A tyrosine on a helix of peptidase S51 dipeptidase E, from Actinomycetes, is the landmark of this target's binding site, which also takes in charged side chains and proline-bearing loops. The binder is a helical miniprotein of 63 residues. Nothing here is measured in a laboratory: structures and binding effects are all predictions.

Target: MTTVNLLLLSLGFGAVPAFLSEATGKGLSQLQIGYLDDARIPYAGKPGARAERDRLTVAGYAVVDISAAQQDLEEIATTLDRVDAVYVAGGNTFALLWALRRAGAGDLLAERVRASLPYIGCSAGAVVVGPTIAPVEGLDDPADAPGRVDPRGLELIDTVVLPHADGQLPAYPAELIESVRRTYESRHHVTTLADDQALLVCGEQQVVVASDY

Starting binder: MTPAERALALIIDEALFQLEVARSARRMYEEKGNPEYAKTYAEIEEQLTEWVIDTNARVRARM

Co-folded model of the target and the binder:
């Protein structure tokens, strides 16, 4: 019997330690976190591109890098079997989904998550697990992805997570986020997250929790 | 580096990443022909740039 365990962040990291402790039964020094950064492809080499990775290592987590765009499926599978959880970074959601589709990495990841691999997704990494990434086309430029991608998500949950909803992050004006929500809420369940909130998923149960910065 | 200095460096790096996100969004709205949102993101870029410069100056003044 297996349970899906997701922590879907907008920005704030605060819910991560308790989630990892509860989902793995391990302390900070015992954890290895697979860090999947394919959402950062358009930002490679630019200022701040490593900021999200550095947040994990400064907090004391051991990190193993995963690249869906660059690693073959066997290498990815081996890493997923070694790590205690996977953290999927924010960035461009279309680049992320493109990379996950390239060699079946997204299906592999979803299979492991359904088999109880704990999953943390931040921003783009939270959006990608839902039914579709189409809502974020006004936030993330699809042209910045290495190639075109069908916007169907990983379908691990039946709600569209829409992060950055409270206007606290300058690149995400609240009126733009509200416009996206209004456009898509008639077609999909939409779960908005303020930057200090996360969606915690345990099996069929979903709850919004505090995730302070 | 002290723990406080590491924390400030992370905050500055996160702001620099948000500056890159805003630049990407401005370019997208320019290409889409939406001058209102393109101008909004240009202003956000200016504000983030100014914040980073001011924050770095304050950190250096304390050191």
């Amino acid at each position: 019997m297996t349970t899906v365990n997701l922590l879907l962040l907008s920005l704030g990291f605060g819910a991560v330690p308790a989630f990892l402790s509860e989902a793995t039964g391990k302390g900070l020094s015992q954890l290895q976190i697979g860090y999947l950064d394919d959402a950062r492809i358009p930002y490679a080499g630019k200022p701040g591109a490593r900021a999200e990775r550095d947040r994990l290592t400064v907090a004391g987590y051991a990190v193993v890098d995963i690249s869906a765009a660059q690693q073959d499926l066997e290498e990815i599978a081996t890493t997923l079997d070694r790590v205690d959880a996977v953290y999927v970074a924010g960035g461009n959601t279309f680049a992320l989904l493109w990379a996950l589709r390239r060699a079946g990495a997204g299906d592999l990841l979803a299979e492991r998550v359904r088999a109880s691999l704990p999953y943390i997704g931040c921003s783009a990494g939270a959006v990608v697990v839902g039914p579709t990434i189409a809502p974020v086309e006004g936030l993330d430029d699809p042209a910045d992805a290495p190639g075109r991608v069908d916007p169907r998500g990983l379908e691990l949950i039946d709600t569209v997570v829409l992060p950055h909803a409270d206007g606290q992050l300058p690149a995400y004006p609240a009126e733009l986020i509200e416009s996206v929500r209004r456009t898509y809420e008639s077609r999909h369940h939409v779960t908005t997250l303020a930057d200090d909130q996360a969606l915690l998923v345990c099996g069929e149960q979903q709850v919004v929790v505090a995730s302070d910065y | 580096m002290t723990p406080a200095e590491r924390a400030l460096a992370l905050i500055i790096d996160e702001a620099l990443f948000q500056l890159e996100v805003a630049r990407s969004a401005r370019r997208m709205y320019e290409e889409k022909g939406n001058p209102e949102y393109a101008k909004t993101y240009a202003e956000i870029e200016e504000q983030l740039t100014e914040w980073v410069i001011d924050t770095n100056a304050r950190v250096r003044a304390r050191m």

Each step mutates the current lead, initially the starting binder. Residues belong to the binder unless marked as the target's.

## Step 1: Y37W and Y41W

Problem: Loop residue Tyr37 touches target Leu176. Tyr41, on helix 2, meets target Pro173 and hydrogen-bonds to the backbone of target Ala171. How do tryptophans fare?

Solution: The variant is far inferior by the score and cannot be placed reliably. The larger rings may not fit.

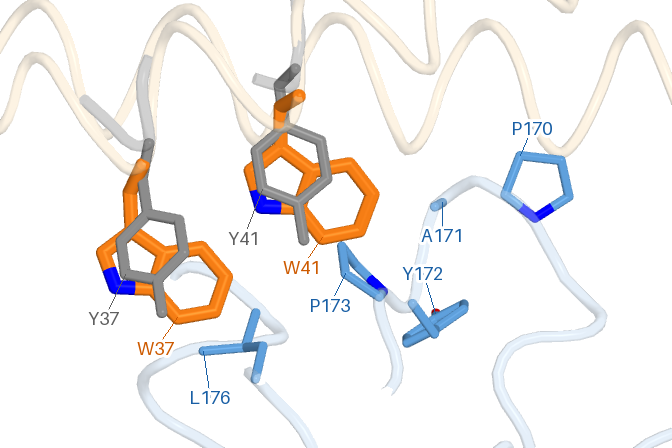
Y37W and Y41W near target Ala171, Pro173 and Leu176, with old side chains gray, new ones orange and target residues blue. These views use one predicted model apiece and draw its polar contacts as dashes; a bond that most other predictions lack is treated as absent in the text.

## Step 2: S24K and M28Y

Problem: On helix 1, Ser24 hydrogen-bonds to target Asp144, and Met28 rests against target Gly138 and Asp141. What do lysine and tyrosine do here?

Solution: By the score, they are far inferior, and no dependable pose emerges. Lysine complements the acidic loop in charge, but the pair may be too bulky.

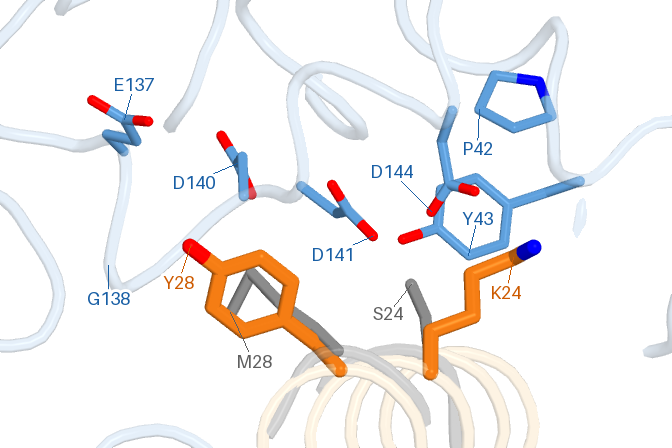
S24K and M28Y near target Gly138, Asp141 and Asp144.

## Step 3: E20R and S24P

Problem: Glu20 lies against target Tyr43 and Lys46, a turn from Ser24 and its bond to target Asp144. What follows from arginine and proline?

Solution: The result is far inferior, its placement uncertain. Proline probably disrupts helix 1, and arginine may repel target Lys46.

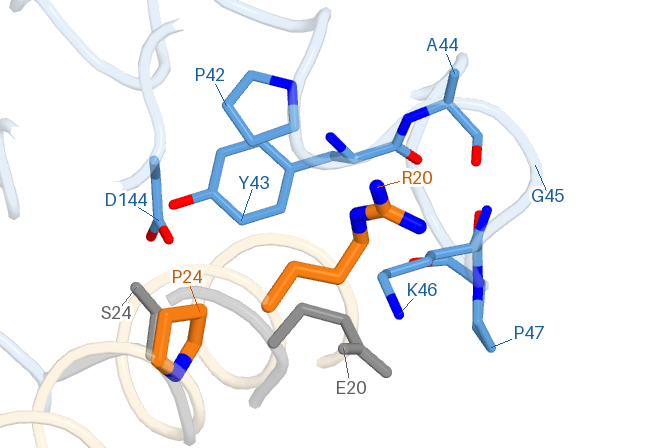
E20R and S24P near target Tyr43, Lys46 and Asp144.

## Step 4: E14F and L16M

Problem: On helix 1, Glu14 forms a salt bridge with target Arg55, and Leu16 touches target Pro47. How do phenylalanine and methionine compare?

Solution: They score as far inferior. Met16 keeps its contact, while Phe14 meets target Leu11 and Leu169, perhaps a poor exchange for the charge pair.

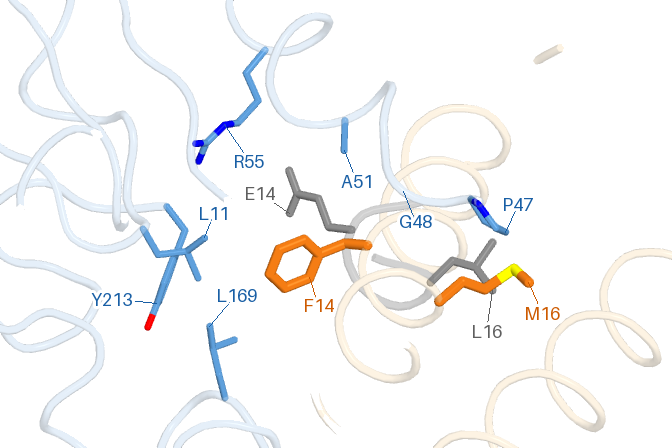
E14F and L16M near target Leu11, Pro47, Arg55 and Leu169.

## Step 5: P35R and A38V

Problem: Pro35 and Ala38 sit in the loop between the helices, without lasting target contacts. Does mutating them matter?

Solution: The variant is superior by the score and becomes the current lead. Neither new residue steadily touches the target, so contacts do not explain the gain.

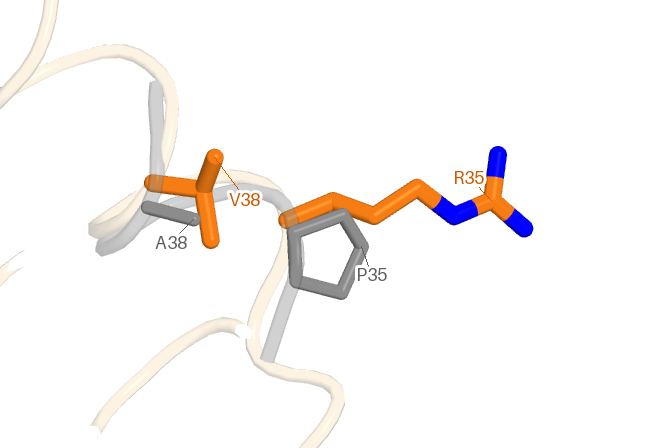
P35R and A38V, with no target residue close enough to draw.

## Step 6: L16M and Y37V

Problem: Leu16 touches target Pro47, and Tyr37 touches target Leu176. What happens with methionine and valine?

Solution: This pair is inferior. Met16 retains its contact, but Val37 has no steady partner, and Tyr41 now meets target Leu176. Valine may be too short, though methionine could share the cost.

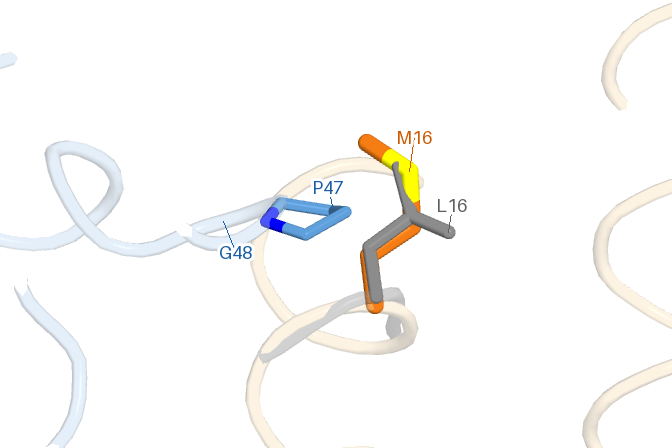
L16M beside target Pro47 and Gly48.

## Step 7: E14D and F17M

Problem: Glu14 pairs with target Arg55 and hydrogen-bonds to target Tyr213. Phe17, a turn along, nestles among target Arg40, Tyr43 and Gly48. How do aspartate and methionine fare?

Solution: The score marks them far inferior. Asp14 keeps the salt bridge but not the hydrogen bond, Met17 loses target Gly48, and Val21 leaves target Tyr43. Shorter reach and the missing ring may loosen the fit.

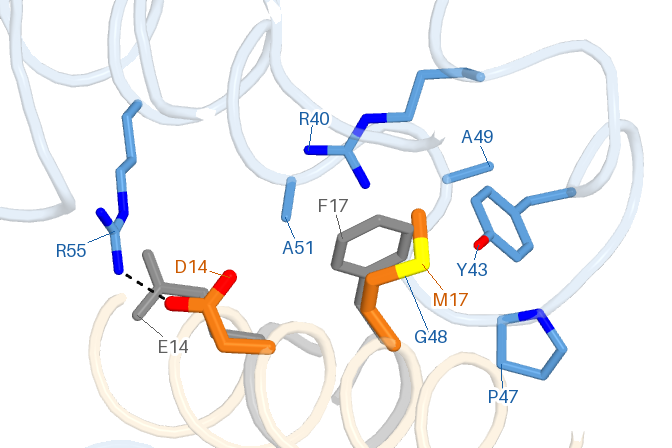
E14D and F17M near target Arg40, Tyr43, Gly48 and Arg55.

## Step 8: M28Y and I44Y

Problem: Met28 contacts target Gly138 and Asp141, while Ile44, on helix 2, leans on target Pro170. What if both become tyrosine?

Solution: The design is far inferior, with no trustworthy pose. Rigid rings may crowd these target loops.

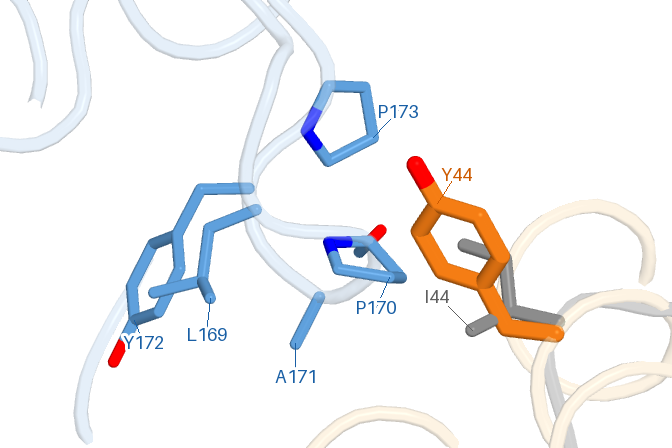
I44Y near target Leu169, Pro170 and Ala171.

## Step 9: D13I and Q18V

Problem: On helix 1, Asp13 sits near the similarly charged target Asp54, and Gln18 touches target Leu169. What do nonpolar replacements bring?

Solution: They are far inferior by the score. Ile13 only grazes target Gly48 and Ala51, Val18 keeps its contact, and Arg6 and Leu10 lose target Val58 and Asp54, respectively. Beta-branched side chains may unsettle the helix, outweighing any relief from repulsion.

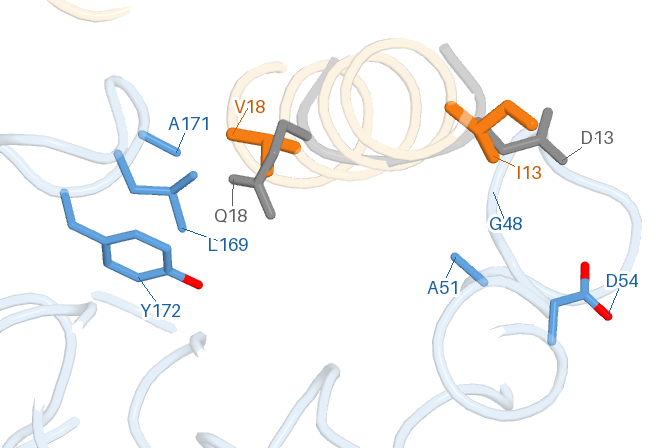
D13I and Q18V near target Ala51, Asp54 and Leu169.

## Step 10: F17M and E20A

Problem: Phe17 meets target Arg40, Tyr43 and Gly48; Glu20 meets target Tyr43 and Lys46. How do methionine and alanine compare?

Solution: The variant proves far inferior. Met17 loses target Arg40, and Ala20 loses target Lys46. Both still touch target Tyr43, but probably fill the surrounding space less well.

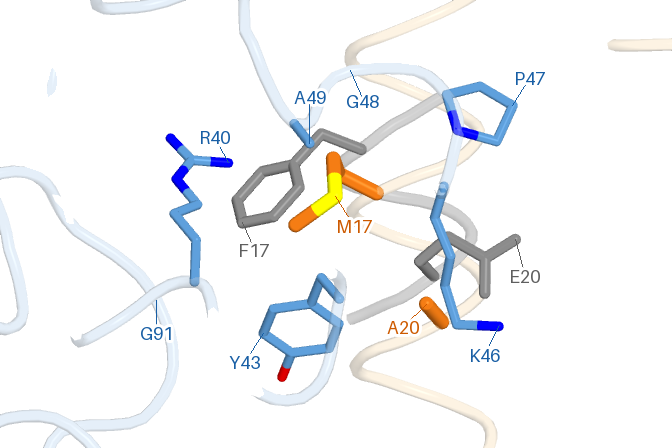
F17M and E20A near target Arg40, Tyr43 and Lys46.

## Step 11: E30Q and Y41E

Problem: Glu30, on helix 1, has no steady target partner. Tyr41 rests on target Ala171 and bonds to its backbone. What do glutamine and glutamate change?

Solution: Far superior by the score, this becomes the current lead. Neither new residue holds a target contact, but Leu10 and Ile11 gain target Tyr213, and Glu14 gains target Leu11. Removing the ring may let the binder settle differently, although neither mutation is tested alone.

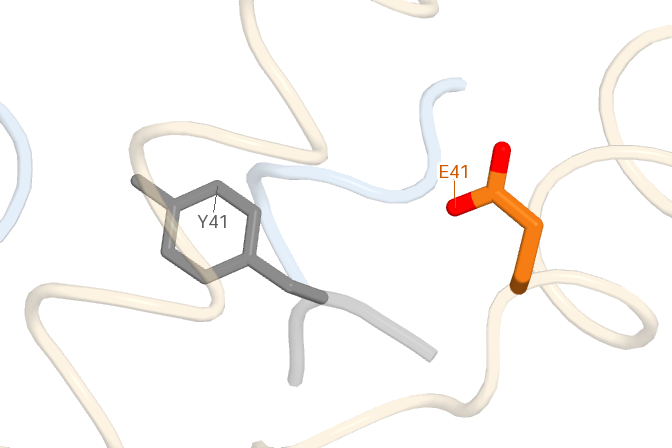
Y41E, with no target residue near enough to draw.

## Step 12: F17Q and W51M

Problem: Phe17 lies among target Arg40, Tyr43 and Gly48, and Trp51, on helix 2, against target Leu11 and Tyr213. What happens with flexible side chains instead?

Solution: The outcome is far inferior, and the pose is unresolved. One or both rings probably help seat the binder.

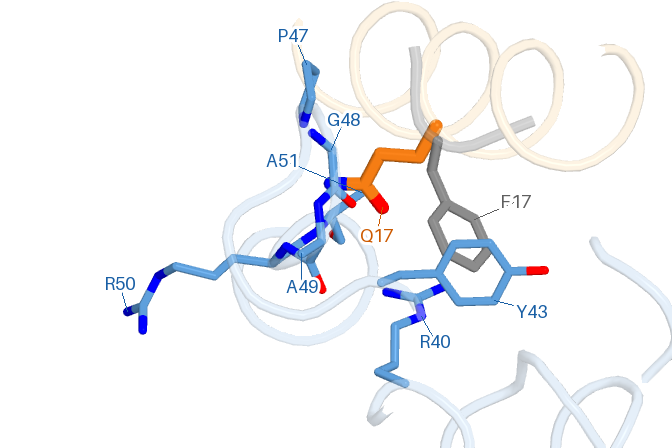
F17Q near target Arg40, Tyr43 and Gly48.

## Step 13: T55I and V59N

Problem: On helix 2, Thr55 contacts target Tyr213, which Val59 just brushes. What do isoleucine and asparagine do?

Solution: The score is about level, so the current lead stays. Both contacts persist, suggesting tolerant positions. Trp51 gains target Leu169, while Leu10 loses its backbone hydrogen bond to target Tyr213.

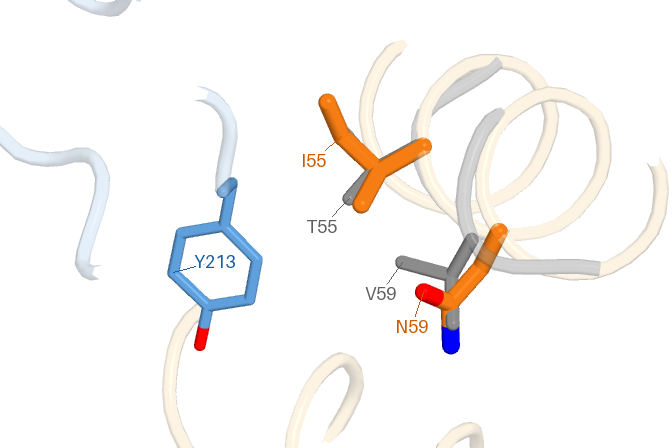
T55I and V59N beside target Tyr213.

## Step 14: L10A and D13V

Problem: Leu10 lies along target Asp54, Arg55 and Val58, its backbone bonded to target Tyr213. Asp13 touches target Ala51, near target Asp54. How do alanine and valine fare?

Solution: They are far inferior, and the binder adopts a different pose. Ala10 skims target Tyr43 and Asp144, and Val13 has no steady contact. Leucine's bulk may help locate helix 1, though replacing Asp13 could also be responsible.

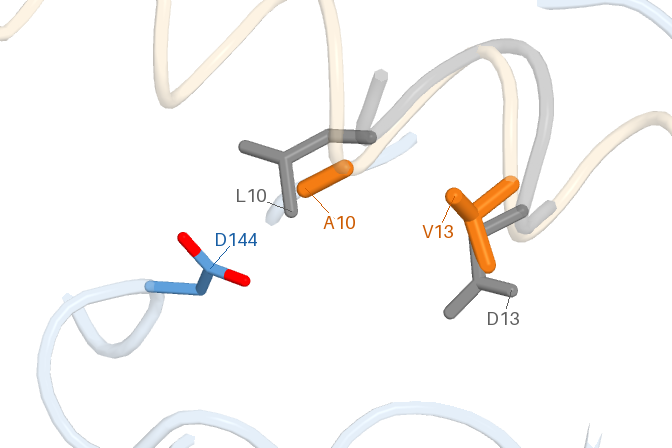
L10A and D13V, shown with target Asp144.

## Step 15: S24K and M28Y

Problem: Ser24 bonds to target Asp144, and Met28 now spans target Gly138 through Asp141. How does the pair from step 2 behave in the current lead?

Solution: Again it is far inferior by the score. The pose shifts, with Lys24 bonding to the backbone of target Gln168 and Tyr28 meeting target Asp212 and Tyr213. The acidic loop seemingly cannot accommodate this pair.

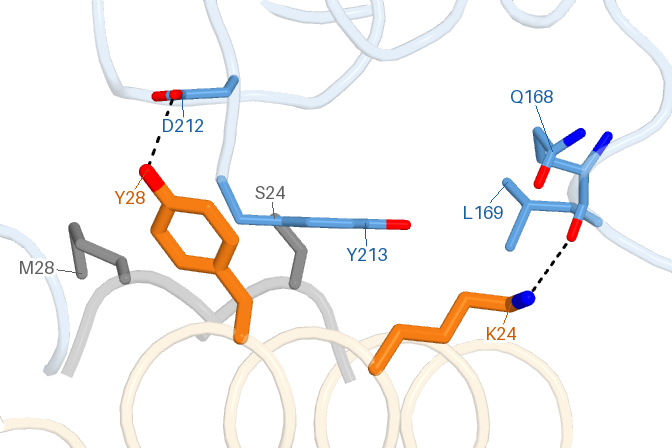
S24K and M28Y with target Gln168, Asp212 and Tyr213.

## Step 16: R6F and E20I

Problem: On helix 1, Arg6 touches target Val58, and Glu20 lies against target Tyr43, Lys46 and Pro47. What if both turn hydrophobic?

Solution: The designs roughly tie, and the current lead stays. Phe6 loses its contact, while Ile20 keeps the same partners, suggesting that packing matters more than charge at position 20.

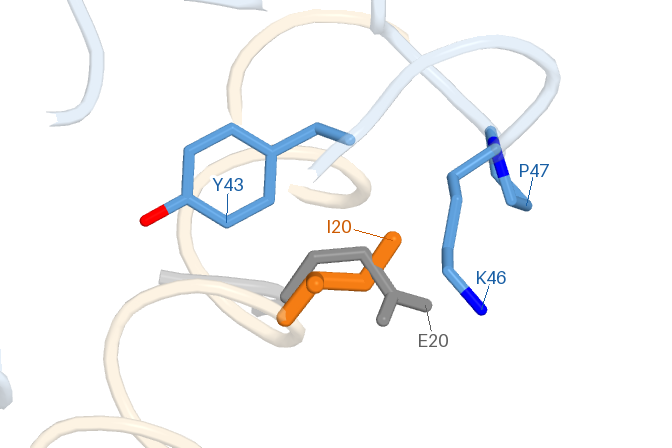
E20I beside target Tyr43, Lys46 and Pro47.

## What this target wants

The best design comes from step 11. It carries E30Q, P35R, A38V and Y41E, is far superior to the start by the score, and has a confidently predicted interface.

Final binder: MTPAERALALIIDEALFQLEVARSARRMYQEKGNREYVKTEAEIEEQLTEWVIDTNARVRARM

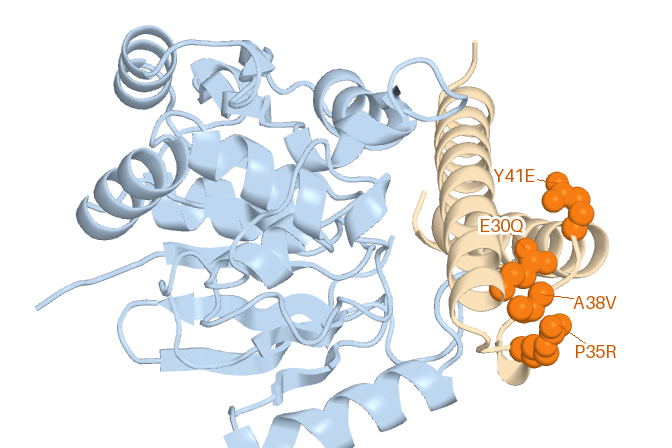
The final complex, with the target pale blue, the binder pale orange and the mutated side chains as orange spheres.

The predictions favor a first helix with leucine at 10 against target Asp54, Arg55 and Val58, glutamate at 14 reaching target Leu11 and Tyr213, and an aromatic ring at 17 beside target Tyr43. Small, polar Ser24 and flexible Met28 suit the target's acidic loop. Elsewhere, the favored design keeps Tyr37 on target Leu176, aliphatic Ile44 and Leu48 on target Pro170, and Trp51 on target Leu11 and Tyr213.

Position 20 appears to accept glutamate or isoleucine, and positions 6, 55 and 59 also tolerate change. The predicted gains come with new residues that have no steady target contact, so positions in and near the binder's loop deserve attention.

The predictions disfavor added bulk at 24, 28 and 44, tryptophans at 37 and 41, proline within helix 1, beta-branched residues at 13, and trimming Leu10 or Phe17. Because the mutations come in pairs, each warning about a single position remains an inference.